A binder for this site on 4a-hydroxytetrahydrobiopterin dehydratase had to cover a largely nonpolar helical face, rich in aromatic and aliphatic side chains, while accommodating the polar and charged groups scattered among them. The starting design was a helical minibinder of 93 residues. All structures and binding effects described here were computed, and none was measured.

Target sequence: MEKILQKQWEERDKKLYKAVIFKDFQEAFTFMIRVAFLAEKHNHHPKWTNEWNKVEIWLSTHDAGNVVTEKDRNLAKEIDKLLEPSA

Starting binder sequence: SLEERRRRLIERAERLIERIEGLPPEEVPPAIFDVVGIMADVADTFNIPFEALYRELFRNLPRYSFDASDPESFRRRLIALARALISFLRRVQ

In silico complex, binder last:
Amino acid sequence: MEKILQKQWEERDKKLYKAVIFKDFQEAFTFMIRVAFLAEKHNHHPKWTNEWNKVEIWLSTHDAGNVVTEKDRNLAKEIDKLLEPSA
Amino acid sequence: SLEERRRRLIERAERLIERIEGLPPEEVPPAIFDVVGIMADVADTFNIPFEALYRELFRNLPRYSFDASDPESFRRRLIALARALISFLRRVQ
Repeated sequence: MEKILQKQWEERDKKLYKAVIFKDFQEAFTFMIRVAFLAEKHNHHPKWTNEWNKVEIWLSTHDAGNVVTEKDRNLAKEIDKLLEPSA
Repeated sequence: SLEERRRRLIERAERLIERIEGLPPEEVPPAIFDVVGIMADVADTFNIPFEALYRELFRNLPRYSFDASDPESFRRRLIALARALISFLRRVQ
């Protein structure tokens, strides 16, 4: 069981923001692959950074004037599901 | 036919590797979406759950120490993943 550190999504500068810290780079990269799959399914892609075991994610909707919409909130919910213990 | 789809998927992955090799550093991180797009199509074509596919690919990836001082580590990881996908495509039934 990997240990991760995360905070809830927060609104920053008209974007939803989250940072997740994983055990190592392998876990961070695996998470990014899974998020990329969700982004393809939703046809809605985050801006993100990766620094070793840390992944930062920003969500906003460009077509709506770079603000938070339901597309962002829905993707955020799906990303949170990836971080839950398996059911 | 399945064999024609396999061949086209391999060609897509090969072209993507060439493109990733030539990307400026700032364009490399978004290429993960293109790699995952091909993986999703492979999973669909061969009726494999996506989670099973990526676990199989990761099993065959070399384990690398990530070097945060090396700006090319992410590029190399993406290329390695795409190459693992090609290898998988050549052996999957």

Each variant was built on the best design so far, called the reference, and compared with it. Substituted residues always belong to the binder, and the residues they contacted belong to the target.

The first variant combined Phe33 to Trp, Val36 to Leu and Phe74 to Tyr. In helix 2, Phe33 had rested against target Ala36, Ala39, His45, Pro46 and Trp48, and Val36 against Ile33, Ala36 and Phe37; in helix 4, Phe74 had met Phe29 and Met32. Predicted binding strength was lower than for the reference. The complex could not be modelled reliably, although crowding by the larger side chains was a plausible cause.

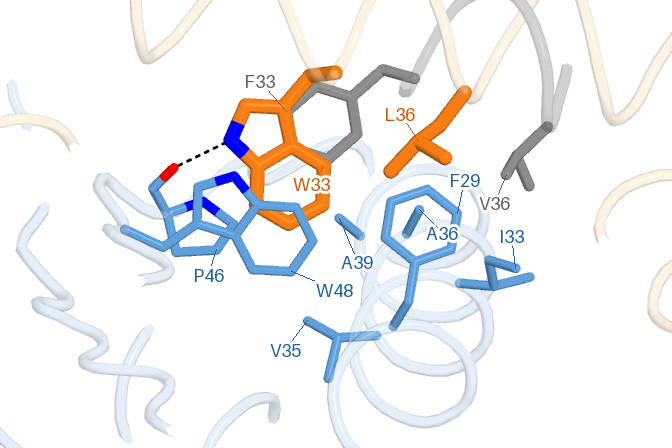
Phe33 to Trp and Val36 to Leu near target Ile33, Ala36, Pro46 and Trp48, with old side chains gray, new ones orange and target residues blue. In every panel, a dashed line is a polar contact in that particular model; some don't hold up in repeat predictions, and the text doesn't count them.

Ile32 to Val, Phe50 to Ile and Leu81 to Ile came next. Ile32 had contacted target Met32, Ile33 and Trp48, Phe50 in helix 3 had contacted Phe37, and Leu81 had grazed Phe29 and Ile33. Evaluated against the target, the variant showed a predicted loss in affinity. Its placement was uncertain; smaller side chains at 32 and 50 may have left gaps.

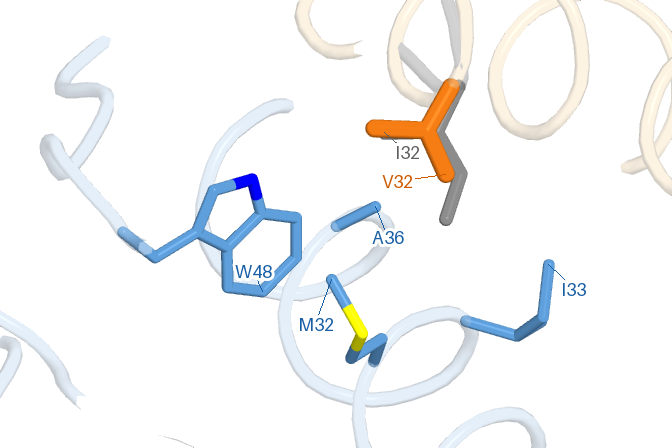
Ile32 to Val, overlaid on the earlier pose, with target Met32, Ile33, Ala36 and Trp48.

Glu51 to Asp shortened a helix 3 side chain that formed a salt bridge with target Arg34. The result was improved predicted binding, and this variant became the reference. Asp51 kept the bridge, while binder Tyr54 gained a hydrogen bond to target Thr30 and binder Phe58 lost contact with target Phe29. The shorter acid may have held the ion pair with less flexibility, or let the helix settle differently.

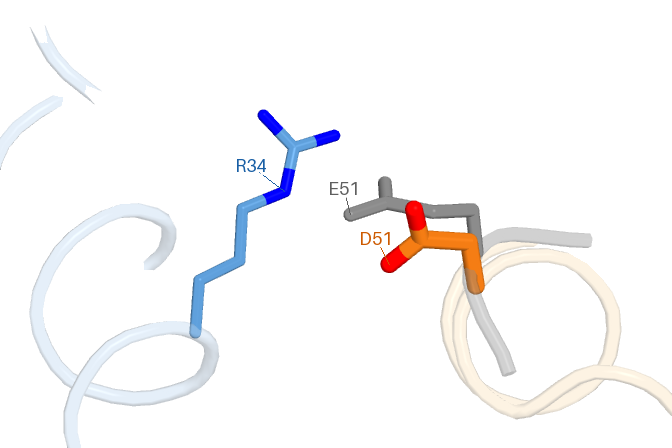
Glu51 to Asp beside target Arg34.

Gly37 to Arg, Tyr54 to Asn and Arg77 to Phe were tested together. Gly37 had skimmed target Glu40, Tyr54 had hydrogen-bonded to Thr30 and leaned on Thr30 and Ile33, and Arg77 had lain along Phe25 and Phe29. The modelled complex appeared much less stable than the reference. No dependable geometry emerged, though Asn probably lacked the reach and nonpolar surface of the tyrosine.

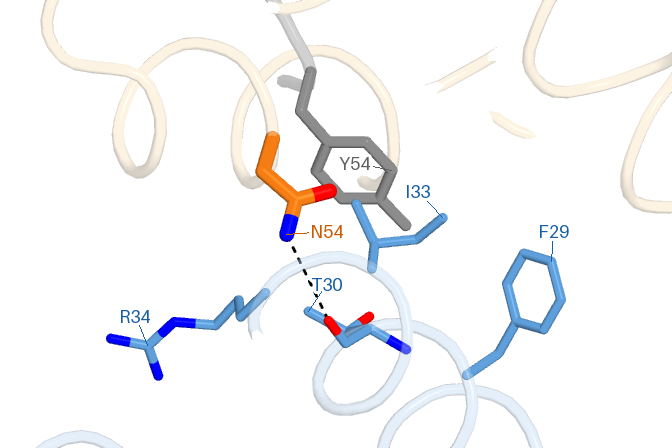
Tyr54 to Asn near target Phe29, Thr30, Ile33 and Arg34.

Phe50 to Leu replaced a ring that now touched target Ile33 and Phe37. Versus the reference, this variant was predicted to be the weaker binder. Leu50 retained Phe37 but lost Ile33. Binder Met39 and Tyr54 gained contact with target Phe37, and binder Ala40 lost it. This isolated substitution suggested that the phenyl ring spanned the two target residues better than a smaller aliphatic group.

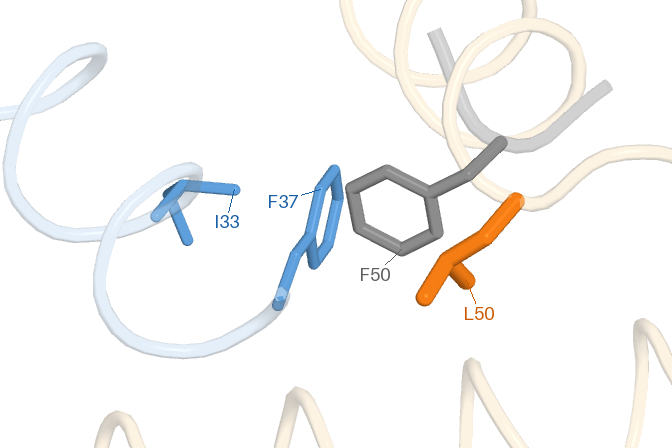
Phe50 to Leu beside target Ile33 and Phe37.

Another variant carried Phe33 to Leu, Phe66 to Tyr and Leu78 to Lys. Phe33 had occupied the patch between target Ala36 and Trp48, the loop residue Phe66 had touched Phe25, and Leu78 had touched Phe29. The combination appeared strongly detrimental to predicted binding. The binding mode was unresolved; losing a ring and placing a charge beside target Phe29 could both have contributed.

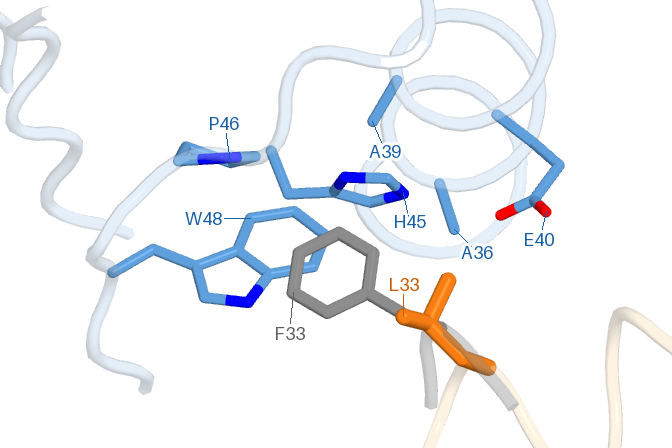
Phe33 to Leu among target Ala36, Ala39, His45, Pro46 and Trp48.

Val36 to Trp, Ala68 to Val and Leu78 to Ile altered residues that had faced, respectively, the target patch of Ile33, Ala36 and Phe37, the loop residue Trp52, and Phe29. Computed binding strength fell far below that of the reference. New contacts could not be assigned, but an indole was probably too large for the space that valine had filled.

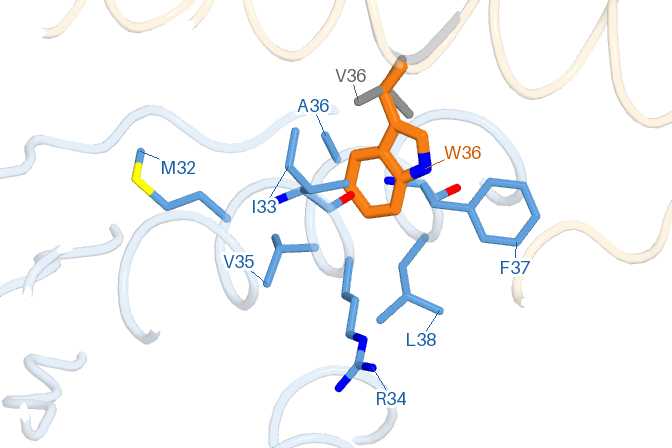
Val36 to Trp, overlaid on the earlier pose, with target Ile33, Ala36 and Phe37.

Pro29 to Arg was joined with Phe50 to Met and Phe74 to Ala. Pro29 had made no lasting contact, whereas Phe50 had covered target Ile33 and Phe37, and Phe74 had covered Phe25, Phe29 and Met32. This variant showed a large predicted loss in affinity. No trustworthy complex was obtained, and removing two rings had probably stripped away much nonpolar contact.

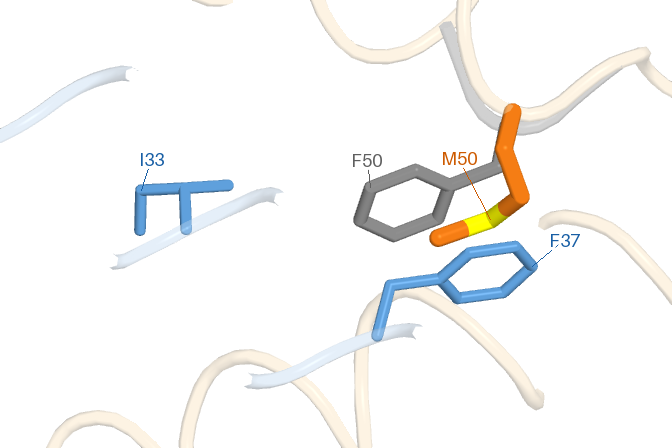
Phe50 to Met, overlaid on the earlier pose, with target Ile33 and Phe37.

Phe33 to Met, Arg77 to Glu and Leu81 to Phe followed. Phe33 had sat beside target His45, Pro46 and Trp48, Arg77 against Phe25 and Phe29, and Leu81 at the edge of Ile33. The outcome was much poorer predicted binding. The arrangement was indeterminate, but flexible methionine may have filled the patch poorly, and a carboxylate would be an unfavorable partner for aromatic faces.

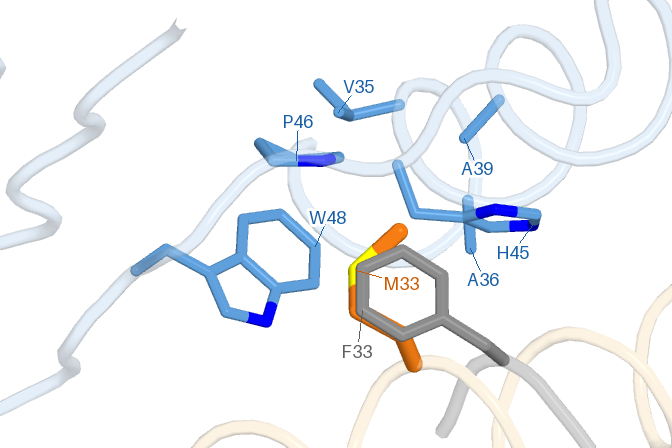
Phe33 to Met near target Ala36, Ala39, His45, Pro46 and Trp48.

Pro29 to Leu, Arg55 to Tyr and Arg77 to Tyr were then combined. Of the original residues, only Arg77 had made steady contact, with target Phe25 and Phe29. The modelled complex appeared far more stable, and this variant became the reference. Leu29 reached target Met32, Trp48 and Thr49, and Tyr55 brushed Thr30. Tyr77 kept both phenylalanine contacts and hydrogen-bonded to target Gln26. Greater nonpolar coverage at both ends of the site was a likely explanation, although no substitution could be credited alone.

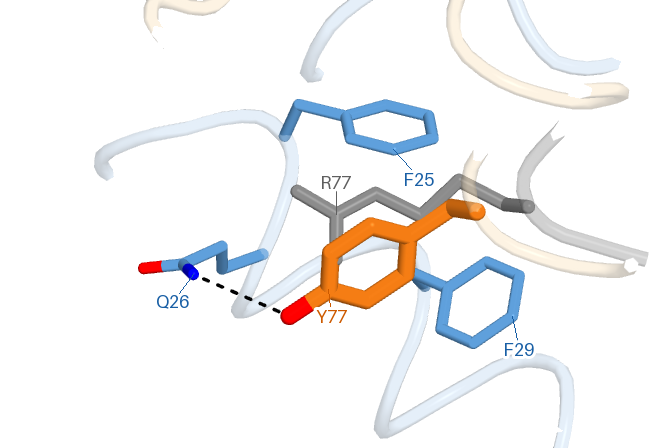
Arg77 to Tyr beside target Phe25, Gln26 and Phe29.

The next variant contained Ile32 to Tyr, Phe66 to Thr and Asp67 to Tyr. Ile32 had nestled among target Met32, Ile33, Ala36 and Trp48, Phe66 had met Phe25, and Asp67 had lightly touched Trp52. Relative to the reference, it was predicted to be a much weaker binder. Its orientation remained uncertain; a bulky phenol may have overfilled the space around position 32.

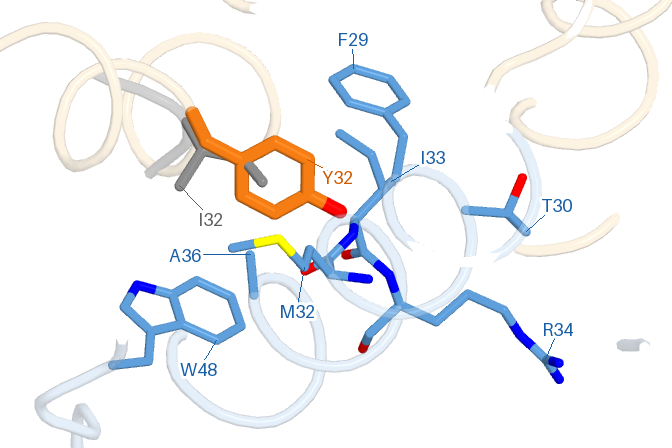
Ile32 to Tyr, overlaid on the earlier pose, with target Met32, Ile33, Ala36 and Trp48.

Asp51 to Ala, Tyr55 to Gly and Ala68 to Asp changed the partners of target Arg34, Thr30 and Trp52, respectively, the Thr30 contact having been marginal. Together they appeared highly detrimental to computed binding. No reliable structure resulted. Alanine could not form the salt bridge, glycine may have destabilized helix 3, and aspartate probably suited the target indole poorly.

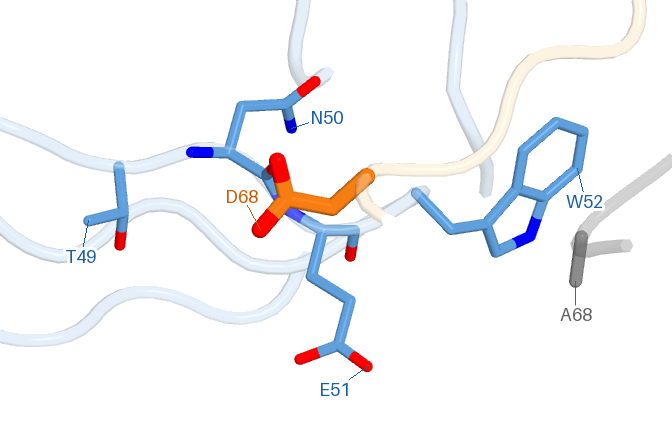
Ala68 to Asp, overlaid on the earlier pose, with target Thr49, Asn50, Glu51 and Trp52.

Tyr54 to Val, Tyr77 to Lys and Leu78 to Thr were introduced together. Tyr54 had engaged target Thr30 and Ile33, Tyr77 had engaged Phe25, Gln26 and Phe29, and Leu78 had adjoined Phe29. Predicted binding strength was far lower than for the reference. Lys77 preserved the tyrosine's contacts, including its hydrogen bond, but Val54 lost Thr30 and only grazed Ile33, while Thr78 scarcely reached Phe29. Binder Leu29 also lost target Met32. New contacts from binder Ile32, Met39 and Phe58 apparently did not offset the smaller side chains.

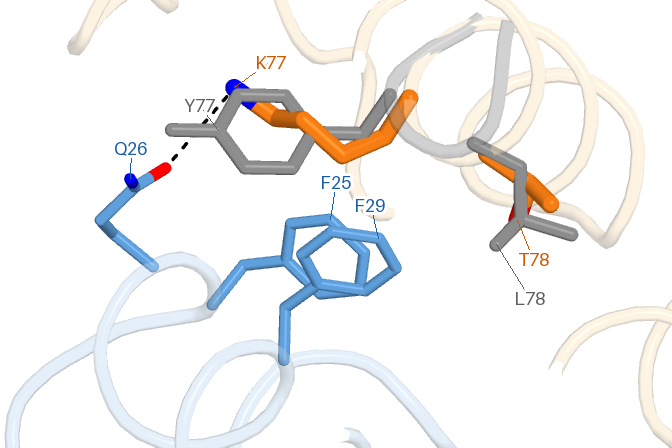
Tyr77 to Lys and Leu78 to Thr near target Phe25, Gln26 and Phe29.

Leu29 to Phe accompanied Ile32 to Gln and Tyr54 to Leu. Leu29 had touched target Met32, Trp48 and Thr49, Ile32 had filled the neighboring nonpolar patch, and Tyr54 had hydrogen-bonded to Thr30. The calculation indicated a large loss in affinity. Contacts could not be determined, but an amide would be costly to bury at 32, and leucine lacked the hydroxyl at 54.

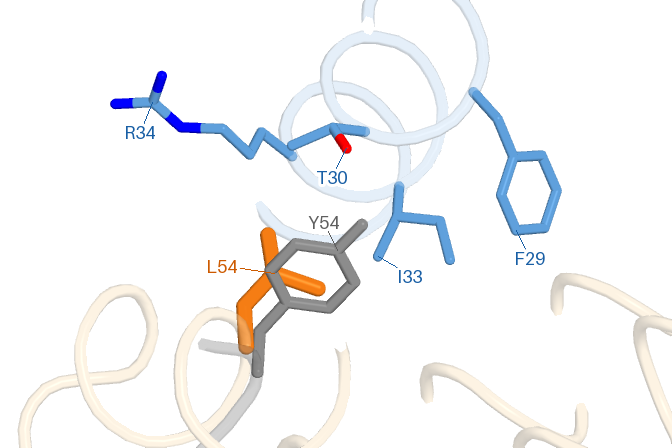
Tyr54 to Leu near target Phe29, Thr30, Ile33 and Arg34.

Gly22 to Arg, Phe66 to Gly and Arg76 to Lys involved one contacting residue, Phe66, which had lain against target Phe25. The result was improved predicted binding, and this variant became the reference. None of the new residues made steady contact with the target, so contacts did not explain the gain. The ring at 66 was evidently dispensable in this combination.

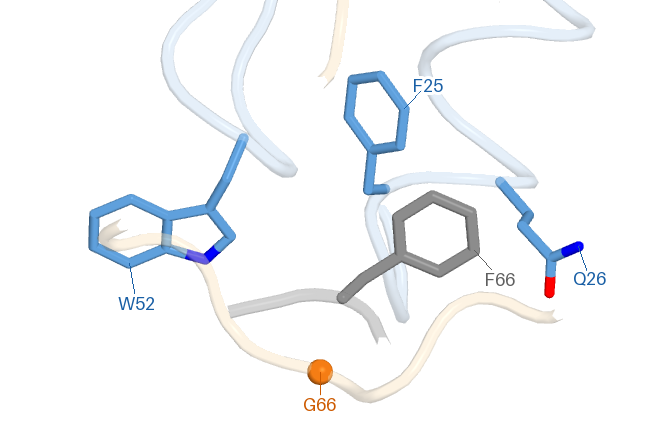
Phe66 to Gly near target Phe25, Gln26 and Trp52.

Val36 to Ile, Tyr64 to Ala and Tyr77 to Val were examined next. Val36 had faced target Ile33, Ala36 and Phe37; both tyrosines had covered Phe25 and Gln26, with Tyr77 also reaching Phe29. The modelled complex appeared much less stable than the reference. It had no well-defined geometry, but truncating both tyrosines probably exposed the Phe25 end of the site.

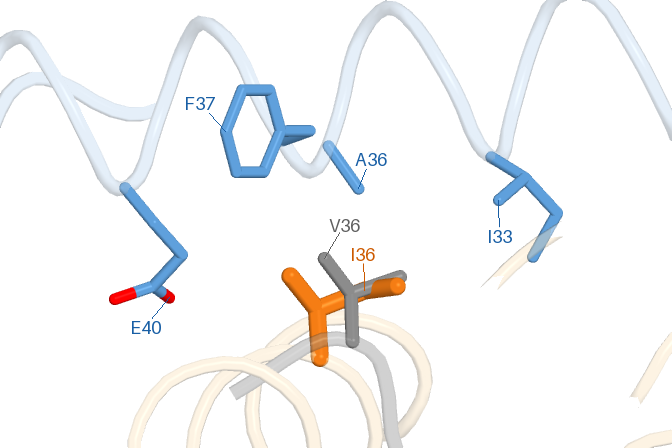
Val36 to Ile near target Ile33, Ala36, Phe37 and Glu40.

Leu29 to Phe was also tried with Phe50 to Tyr and Tyr54 to Arg. Leu29 had adjoined target Met32, Trp48 and Thr49, Phe50 had spanned Ile33 and Phe37, and Tyr54 had met Thr30 and Ile33. Versus the reference, this variant was predicted to bind far more weakly. It could not be positioned with confidence; added bulk at 29, a hydroxyl at 50 or a positive charge near target Arg34 might each have interfered.

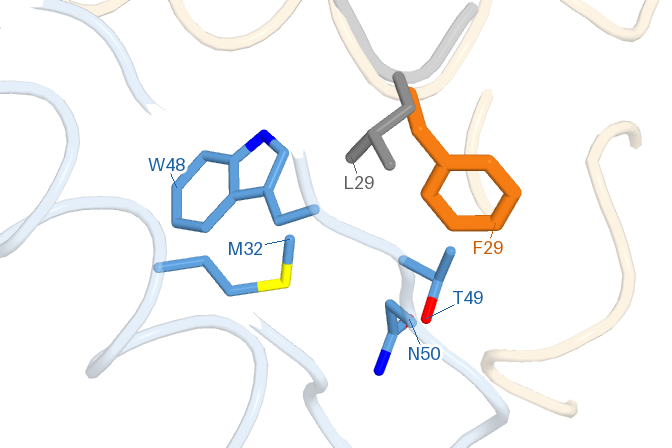
Leu29 to Phe, overlaid on the earlier pose, with target Met32, Trp48, Thr49 and Asn50.

The best design overall carried Gly22 to Arg, Pro29 to Leu, Glu51 to Asp, Arg55 to Tyr, Phe66 to Gly, Arg76 to Lys and Arg77 to Tyr. It was predicted to bind far better than the starting design, through a confidently modelled interface.

Final binder sequence: SLEERRRRLIERAERLIERIERLPPEEVLPAIFDVVGIMADVADTFNIPFDALYYELFRNLPRYSGDASDPESFRKYLIALARALISFLRRVQ

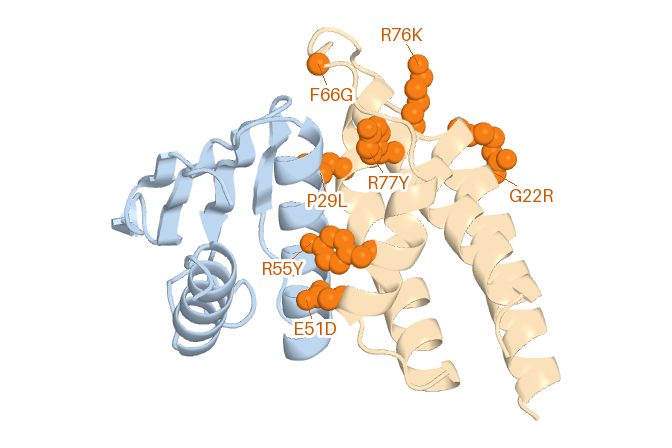
The final complex, with the target pale blue, the binder pale orange and side chains differing from the start shown as orange spheres.

For this target, the predictions favored a continuous, closely fitted nonpolar surface. On binder helix 2, this meant aliphatic Leu29 and Ile32 against target Met32 and Trp48, aromatic Phe33 beside target His45 and Pro46, and compact Val36 against target Ile33, Ala36 and Phe37. On helix 3, they favored Phe50 across target Ile33 and Phe37, the short acid Asp51 opposite target Arg34, and Tyr54 offering both ring and hydroxyl to target Thr30. Binder Tyr64, Phe74, Tyr77 and Leu78 together covered target Phe25 and Phe29, with small Ala68 beside target Trp52. The predictions generally disfavored shrinking these rings, enlarging the side chains at 32 and 36, and introducing charges against nonpolar patches. Only the preferences at 50 and 51 rested on single substitutions; the rest were inferred from combined changes and modelled contacts.